Interviewer: The target is the KEOPS complex subunit Pcc1 from Thermococci.

Target sequence: MKPKRVQGKIVIEFPSEDIAEVVYTSVLYEHVSVPYRRSRVNFRREGRRIVLEIEANDSSAMRGTVNSYLRWIKVALDVLNI

Starting antibody Fv, numbered sequentially along each chain: VH: QVQLQESGPGLVAPSQSLSITCTVSGFILDQYIMNWVRQPPGKGLEWLGMIAGSTYTSYNSALKSRLSISKDNSKSQVFLKMNSLHTDDTARYYCARNGFGRMAYWGQGTTLTVSS VL: DIVLTQSPASLSASVGETVTITCRASGNIDDNLAWYQQKQGKSPQLLVYSADDLEDGVPSRFSGSGSGTQYSLKINSLQPEDFGSYYCQHDQPSYNTFGGGTKLEIK

In silico complex, binder last:
Amino acid sequence: MKPKRVQGKIVIEFPSEDIAEVVYTSVLYEHVSVPYRRSRVNFRREGRRIVLEIEANDSSAMRGTVNSYLRWIKVALDVLNI
Amino acid sequence: QVQLQESGPGLVAPSQSLSITCTVSGFILDQYIMNWVRQPPGKGLEWLGMIAGSTYTSYNSALKSRLSISKDNSKSQVFLKMNSLHTDDTARYYCARNGFGRMAYWGQGTTLTVSS
Amino acid sequence: DIVLTQSPASLSASVGETVTITCRASGNIDDNLAWYQQKQGKSPQLLVYSADDLEDGVPSRFSGSGSGTQYSLKINSLQPEDFGSYYCQHDQPSYNTFGGGTKLEIK
């Protein structure tokens, strides 16, 4: 029997579709540039929302993945002076 | 449900260009990474490239100079263009959707023959 | 670029046997290894991802293992529907490579 996976979903809503699109495009480069290590992620935009769906091996991997994506989003927002 | 269907010209002469279309349904194209893979008759699978978001593309390094992948989200279509065709480009061409880093959904493929 | 070498290139086995197919990478791929089954005239079907994670709906008689540069797909108690070709893949978000394949035939 295989160990169970940890699953999570994060939805971040931005003030406009334009802002969400810029943040999404910036973070997409990070998303596609790193090997799959401890998690597998769907990363998408739905209008003003950015959606992360995460399947991680354990809670430590989930925390690391969430922290990485939130950091990348924060950097993108800082570049936009928001 | 999720469906992918490839279509293309079937037969093309050497030195010409190829354009193959992948038409999708059951999901929003722009929300997933889309891949192209080919398989010559009797041979193995060869990854060609991918497209993510509006403009991010990456290609098989050996073929990069001849490949272009684009999409039209309003038509739910992904396009593969390949220039300067050789007879070695004869293959079945697949599109595949990557979700959660898994290439789990494939079209049935379309056959391209490059012949004089 | 990572090169994947599958062995054996072909294999004959009987229903009920257990078989193992191997995939060797030219460098460490840190479990970024998937396995596919392809039946004659059909599209590839994902079996295993992340070296040992079974895709939903795949029978438990399939299992993946390995780490670093050495990986294996094991099929316990072969069934008639298991005959076909098997491919390993080094999967990354923006670049992928496939092994040369292993053809599994009924003895």

Designer: All structures and binding outcomes here are computed, not measured.

Interviewer: Does heavy-chain Gly101→Ile with light-chain Gln92→Ala strengthen binding over the starting design, our first reference?

Designer: No, predicted binding gets far weaker. Gly101's backbone hydrogen-bonds to target Arg40, while Gln92 only grazes the target. The variant has no reliable pose. Isoleucine may crowd the heavy-chain CDR3 loop, but the two effects can't be separated.

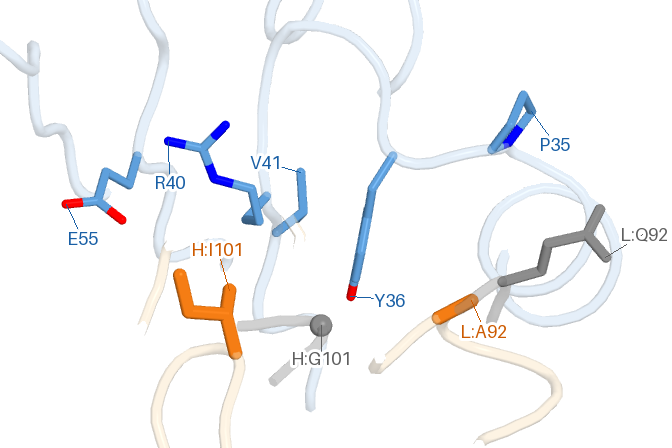
Heavy-chain Gly101→Ile and light-chain Gln92→Ala near target Tyr36 and Arg40, with old side chains gray, new ones orange and target residues blue. Each close-up shows one of several predicted models, with close polar atoms joined by dashes; the text counts only contacts that most of the models share.

Interviewer: What do heavy-chain Thr55→Gly and light-chain Pro93→Gly together do to affinity?

Designer: They reduce predicted affinity sharply, leaving no dependable pose. Thr55 has no stable contact, but Pro93, in light-chain CDR3, rests against target Val32, Val34 and Tyr36. Glycine offers no such packing, and either substitution could loosen its loop.

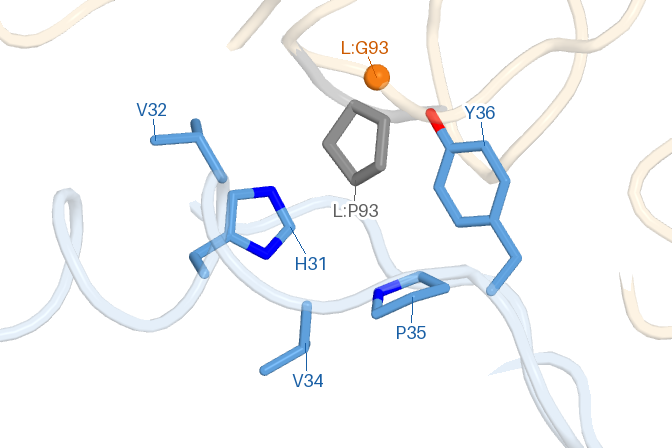
Light-chain Pro93→Gly, overlaid on the earlier pose, near target Val32, Val34 and Tyr36.

Interviewer: Would heavy-chain Arg102→Lys lose grip on the target?

Designer: Yes, its modelled grip loosens. Arg102 forms a salt bridge with target Glu55. Lysine keeps the charge but only brushes target Arg40, and heavy-chain Phe100 loses its backbone hydrogen bond to target Asn42. Arginine's reach and forked tip probably matter.

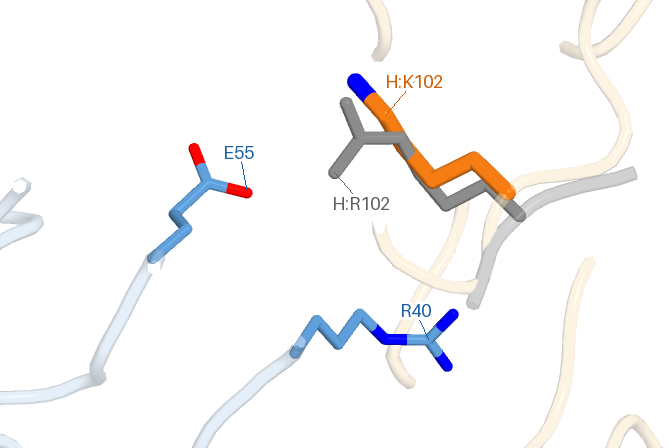
Heavy-chain Arg102→Lys near target Arg40 and Glu55.

Interviewer: Is heavy-chain Tyr56→Met with Gly101→Arg an upgrade or a downgrade?

Designer: A large predicted downgrade. Methionine keeps Tyr56's packing against target Tyr29 and Val32 and adds Leu28. Arg101, though, loses the backbone bond to target Arg40 and finds no lasting partner. That makes position 101 the likelier cause, though it isn't isolated.

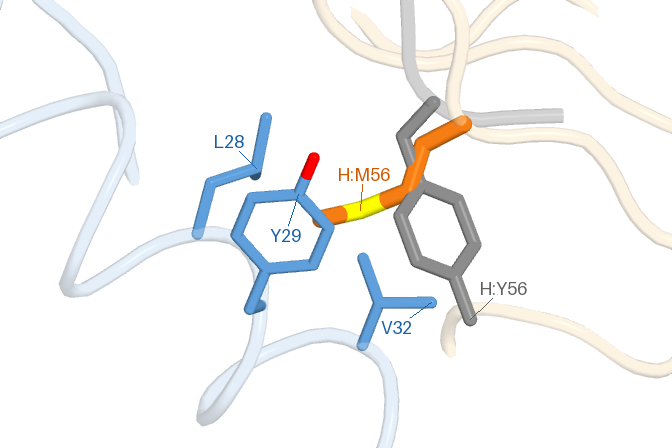
Heavy-chain Tyr56→Met near target Leu28, Tyr29 and Val32.

Interviewer: Tag heavy-chain Gly101→Leu with light-chain Ser94→Ile: better, worse or tie?

Designer: Far worse in prediction, with no trustworthy pose. Both original residues make hydrogen bonds, Gly101 to target Arg40 and Ser94 to target Val32's backbone. Every Gly101 replacement fares badly, suggesting little room for a side chain, though each comes with another substitution.

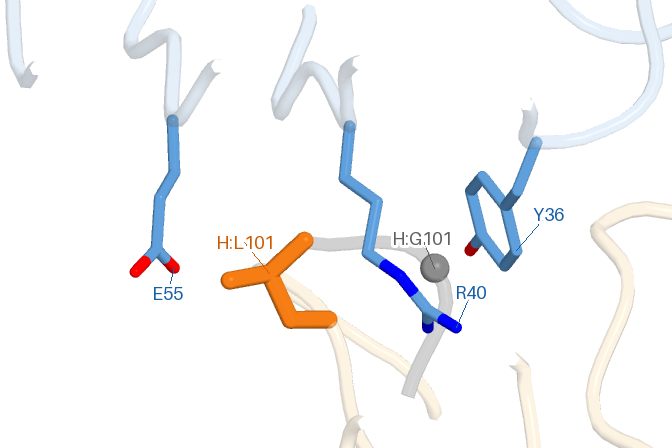
Heavy-chain Gly101→Leu near target Tyr36, Arg40 and Glu55.

Interviewer: Does light-chain Asp91→Glu strengthen binding?

Designer: Yes, predicted binding strengthens, and this becomes the reference. Both acids pack against target Tyr36 and form a salt bridge with Arg40, so the contacts don't explain the gain. Glutamate's extra length may ease the geometry.

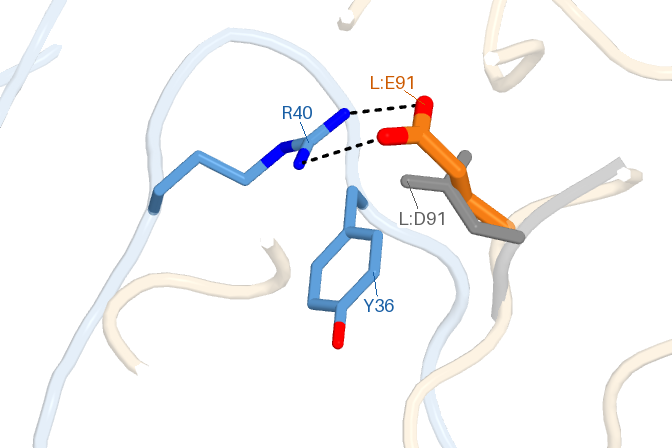
Light-chain Asp91→Glu near target Tyr36 and Arg40.

Interviewer: What does light-chain Pro93→Tyr do to affinity?

Designer: It leaves predicted affinity about level, so the reference stands. Tyrosine keeps target Val32 but trades Val34 and Tyr36 for packing against target His31 and a hydrogen bond to Val41's backbone. Gains and losses seem to cancel.

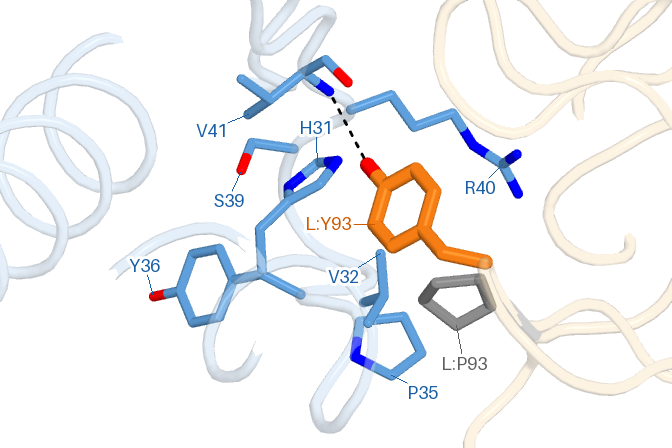
Light-chain Pro93→Tyr near target His31, Val32, Tyr36 and Val41.

Interviewer: Would heavy-chain Gly99→Ile lose grip?

Designer: Yes, its predicted grip loosens. Gly99 skims target Asn42, and isoleucine makes no consistent contact. Neighboring Phe100 and Gly101 lose their backbone bonds to target Asn42 and Arg40, respectively, so the branched side chain probably distorts the loop.

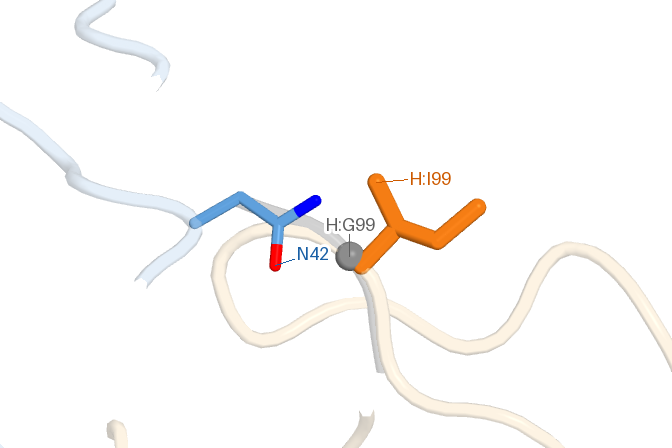
Heavy-chain Gly99→Ile near target Asn42.

Interviewer: Is light-chain Tyr49→Ile an upgrade or a downgrade?

Designer: Neither; the prediction is a sideways move, and Tyr49 stays. In the current reference, this framework residue hardly reaches target Arg5. Isoleucine packs against target Arg40 instead, while heavy-chain Phe100 loses contact with target Ile54.

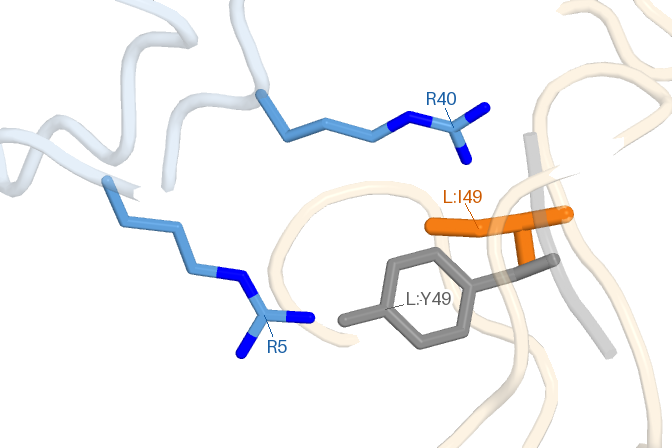
Light-chain Tyr49→Ile near target Arg5 and Arg40.

Interviewer: How would you tag heavy-chain Ala52→Gly with light-chain Tyr49→Val?

Designer: Far worse, as modelled. Valine meets target Arg40 as isoleucine does, while glycine gives up most of Ala52's packing against target Leu28. Heavy-chain Arg102 also nears the like-charged Arg40. The lost methyl group may matter, but neither substitution is tested alone.

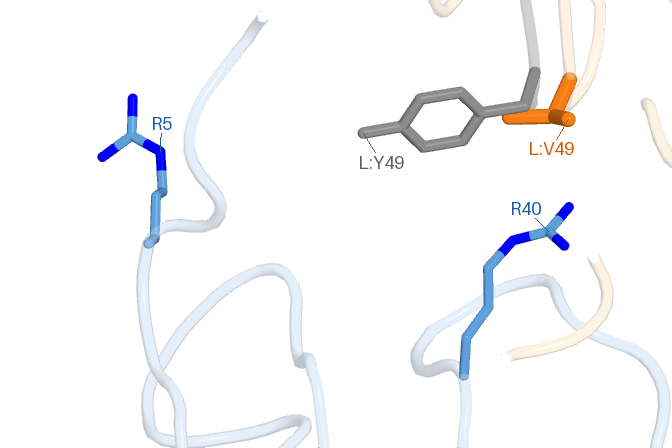
Light-chain Tyr49→Val near target Arg5 and Arg40.

Interviewer: Does light-chain Pro93→Asn strengthen binding?

Designer: No, predicted binding weakens. Asparagine touches target Ser33 in place of Val32, Val34 and Tyr36. The pose shifts, and target Arg40 loses its bonds to light-chain Glu91 and heavy-chain Gly101. This greasy patch seems to prefer a ring to a small polar group.

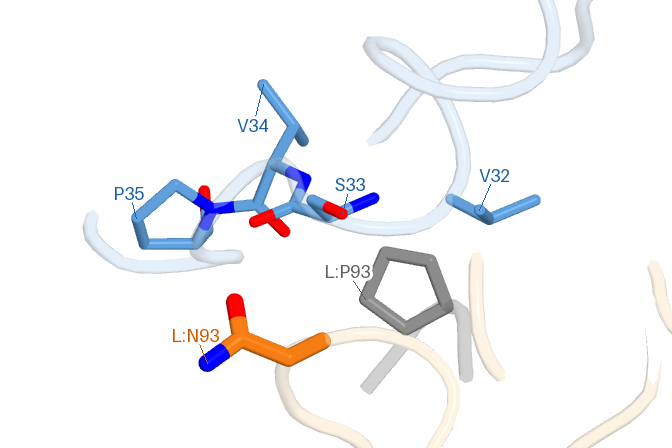
Light-chain Pro93→Asn, with the old binder overlaid on the new pose, near target Val32, Ser33 and Val34.

Interviewer: What does heavy-chain Gln31→His do to affinity?

Designer: It raises predicted affinity, giving a new reference. In CDR1, glutamine packs against target Arg44 and hydrogen-bonds to Glu46. Histidine packs against both and makes a backbone bond to target Asn42, as heavy-chain Phe100 loses its own. The flat ring may fit these long side chains better.

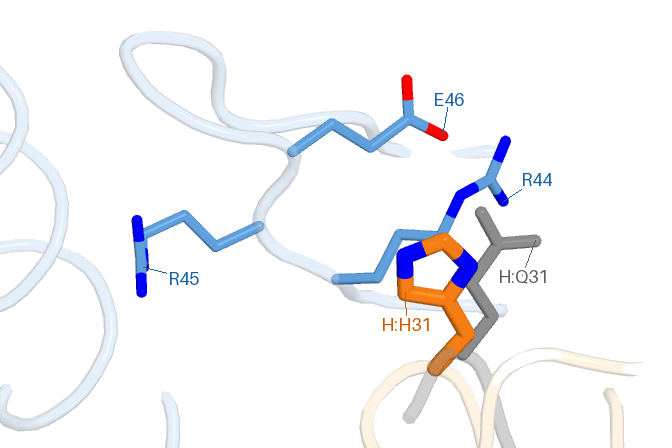
Heavy-chain Gln31→His near target Arg44, Arg45 and Glu46.

Interviewer: Would heavy-chain Phe100→Tyr with Arg102→Asn lose grip?

Designer: Yes, its computed grip loosens greatly. Tyrosine keeps phenylalanine's packing across target Arg40, Val41, Asn42, Glu53 and Glu55. Neutral asparagine loses the Glu55 salt bridge, and heavy-chain Gly101 lets go of Arg40. Either substitution could contribute.

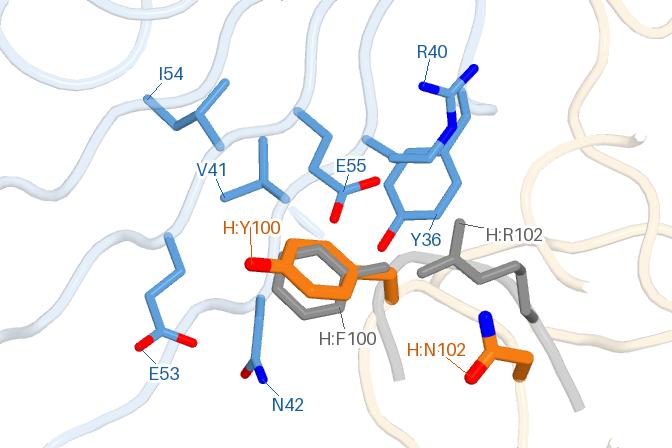
Heavy-chain Phe100→Tyr and Arg102→Asn near target Arg40, Asn42, Glu53 and Glu55.

Interviewer: Is heavy-chain Thr55→Met an upgrade or a downgrade?

Designer: Neither, by prediction, so Thr55 stays. Threonine and methionine both lack a lasting target contact, which probably explains the tie.

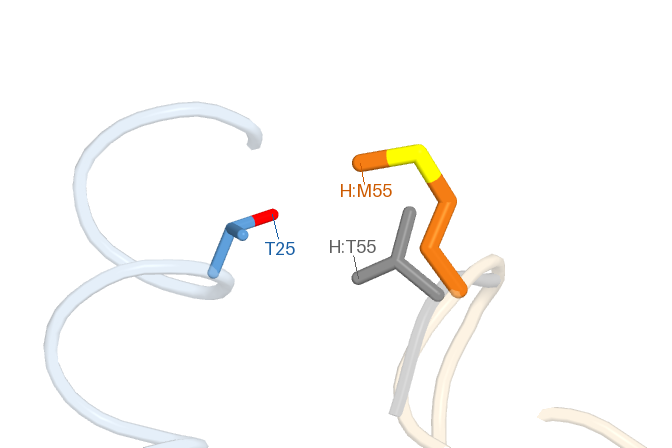
Heavy-chain Thr55→Met with target Thr25.

Interviewer: Tag heavy-chain Asn98→Leu with light-chain Pro93→Tyr: better, worse or tie?

Designer: Better in prediction, and both enter the reference. Asn98 has no steady contact, and leucine just reaches target Tyr36. Tyr93 gives up proline's Val34 contact but packs against target His31, Val32 and Tyr36 and bonds to Val41's backbone. Heavy-chain Phe100 takes back the Asn42 bond from heavy-chain His31, and Gly101 adds one to Tyr36. Tyrosine alone ties on an earlier reference, so the two may cooperate, though that is unproven.

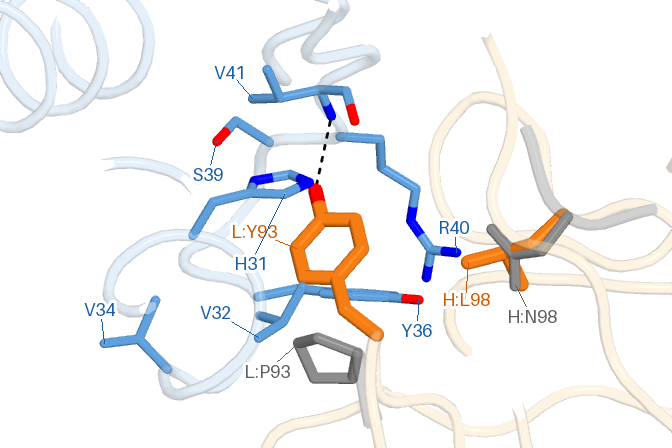
Light-chain Pro93→Tyr and heavy-chain Asn98→Leu near target His31, Val32, Tyr36 and Val41.

Interviewer: Does heavy-chain Arg102→Asn by itself strengthen binding?

Designer: No, predicted binding weakens. The salt bridge to target Glu55 disappears, and asparagine merely grazes Arg40. As with lysine, losing that bridge is the likely cost.

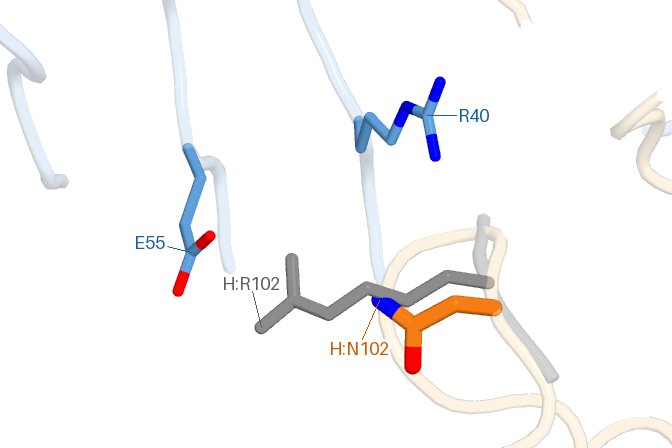
Heavy-chain Arg102→Asn near target Arg40 and Glu55.

Interviewer: Which design is best overall?

Designer: The one carrying heavy-chain Gln31→His and Asn98→Leu with light-chain Asp91→Glu and Pro93→Tyr. It is predicted to bind far better than the start, with a confidently modelled interface.

Its sequence: VH: QVQLQESGPGLVAPSQSLSITCTVSGFILDHYIMNWVRQPPGKGLEWLGMIAGSTYTSYNSALKSRLSISKDNSKSQVFLKMNSLHTDDTARYYCARLGFGRMAYWGQGTTLTVSS VL: DIVLTQSPASLSASVGETVTITCRASGNIDDNLAWYQQKQGKSPQLLVYSADDLEDGVPSRFSGSGSGTQYSLKINSLQPEDFGSYYCQHEQYSYNTFGGGTKLEIK

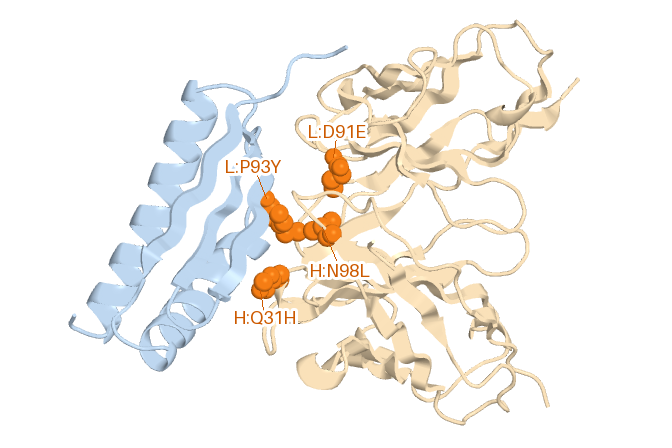
The final complex, with the target pale blue, the binder pale orange and side chains that differ from the start as orange spheres.

Interviewer: What does this target want from a binder?

Designer: The predictions favor a heavy-chain CDR3 with aromatic Phe100 lying across the target's strands, Gly101 bonding to Arg40 and Arg102 pairing with Glu55. They favor light-chain Glu91 opposite target Arg40, and heavy-chain His31 against target Arg44 and Glu46.

Around target Val32 and Tyr36, they favor a ring at light-chain 93, best as tyrosine alongside heavy-chain Leu98. Heavy-chain Ala52 and Tyr56 cover the neighboring helix, and light-chain Ser94 bonds to target Val32's backbone.

They disfavor bulk at heavy-chain 99 and probably 101, lysine or asparagine at heavy-chain 102, and asparagine or probably glycine at light-chain 93.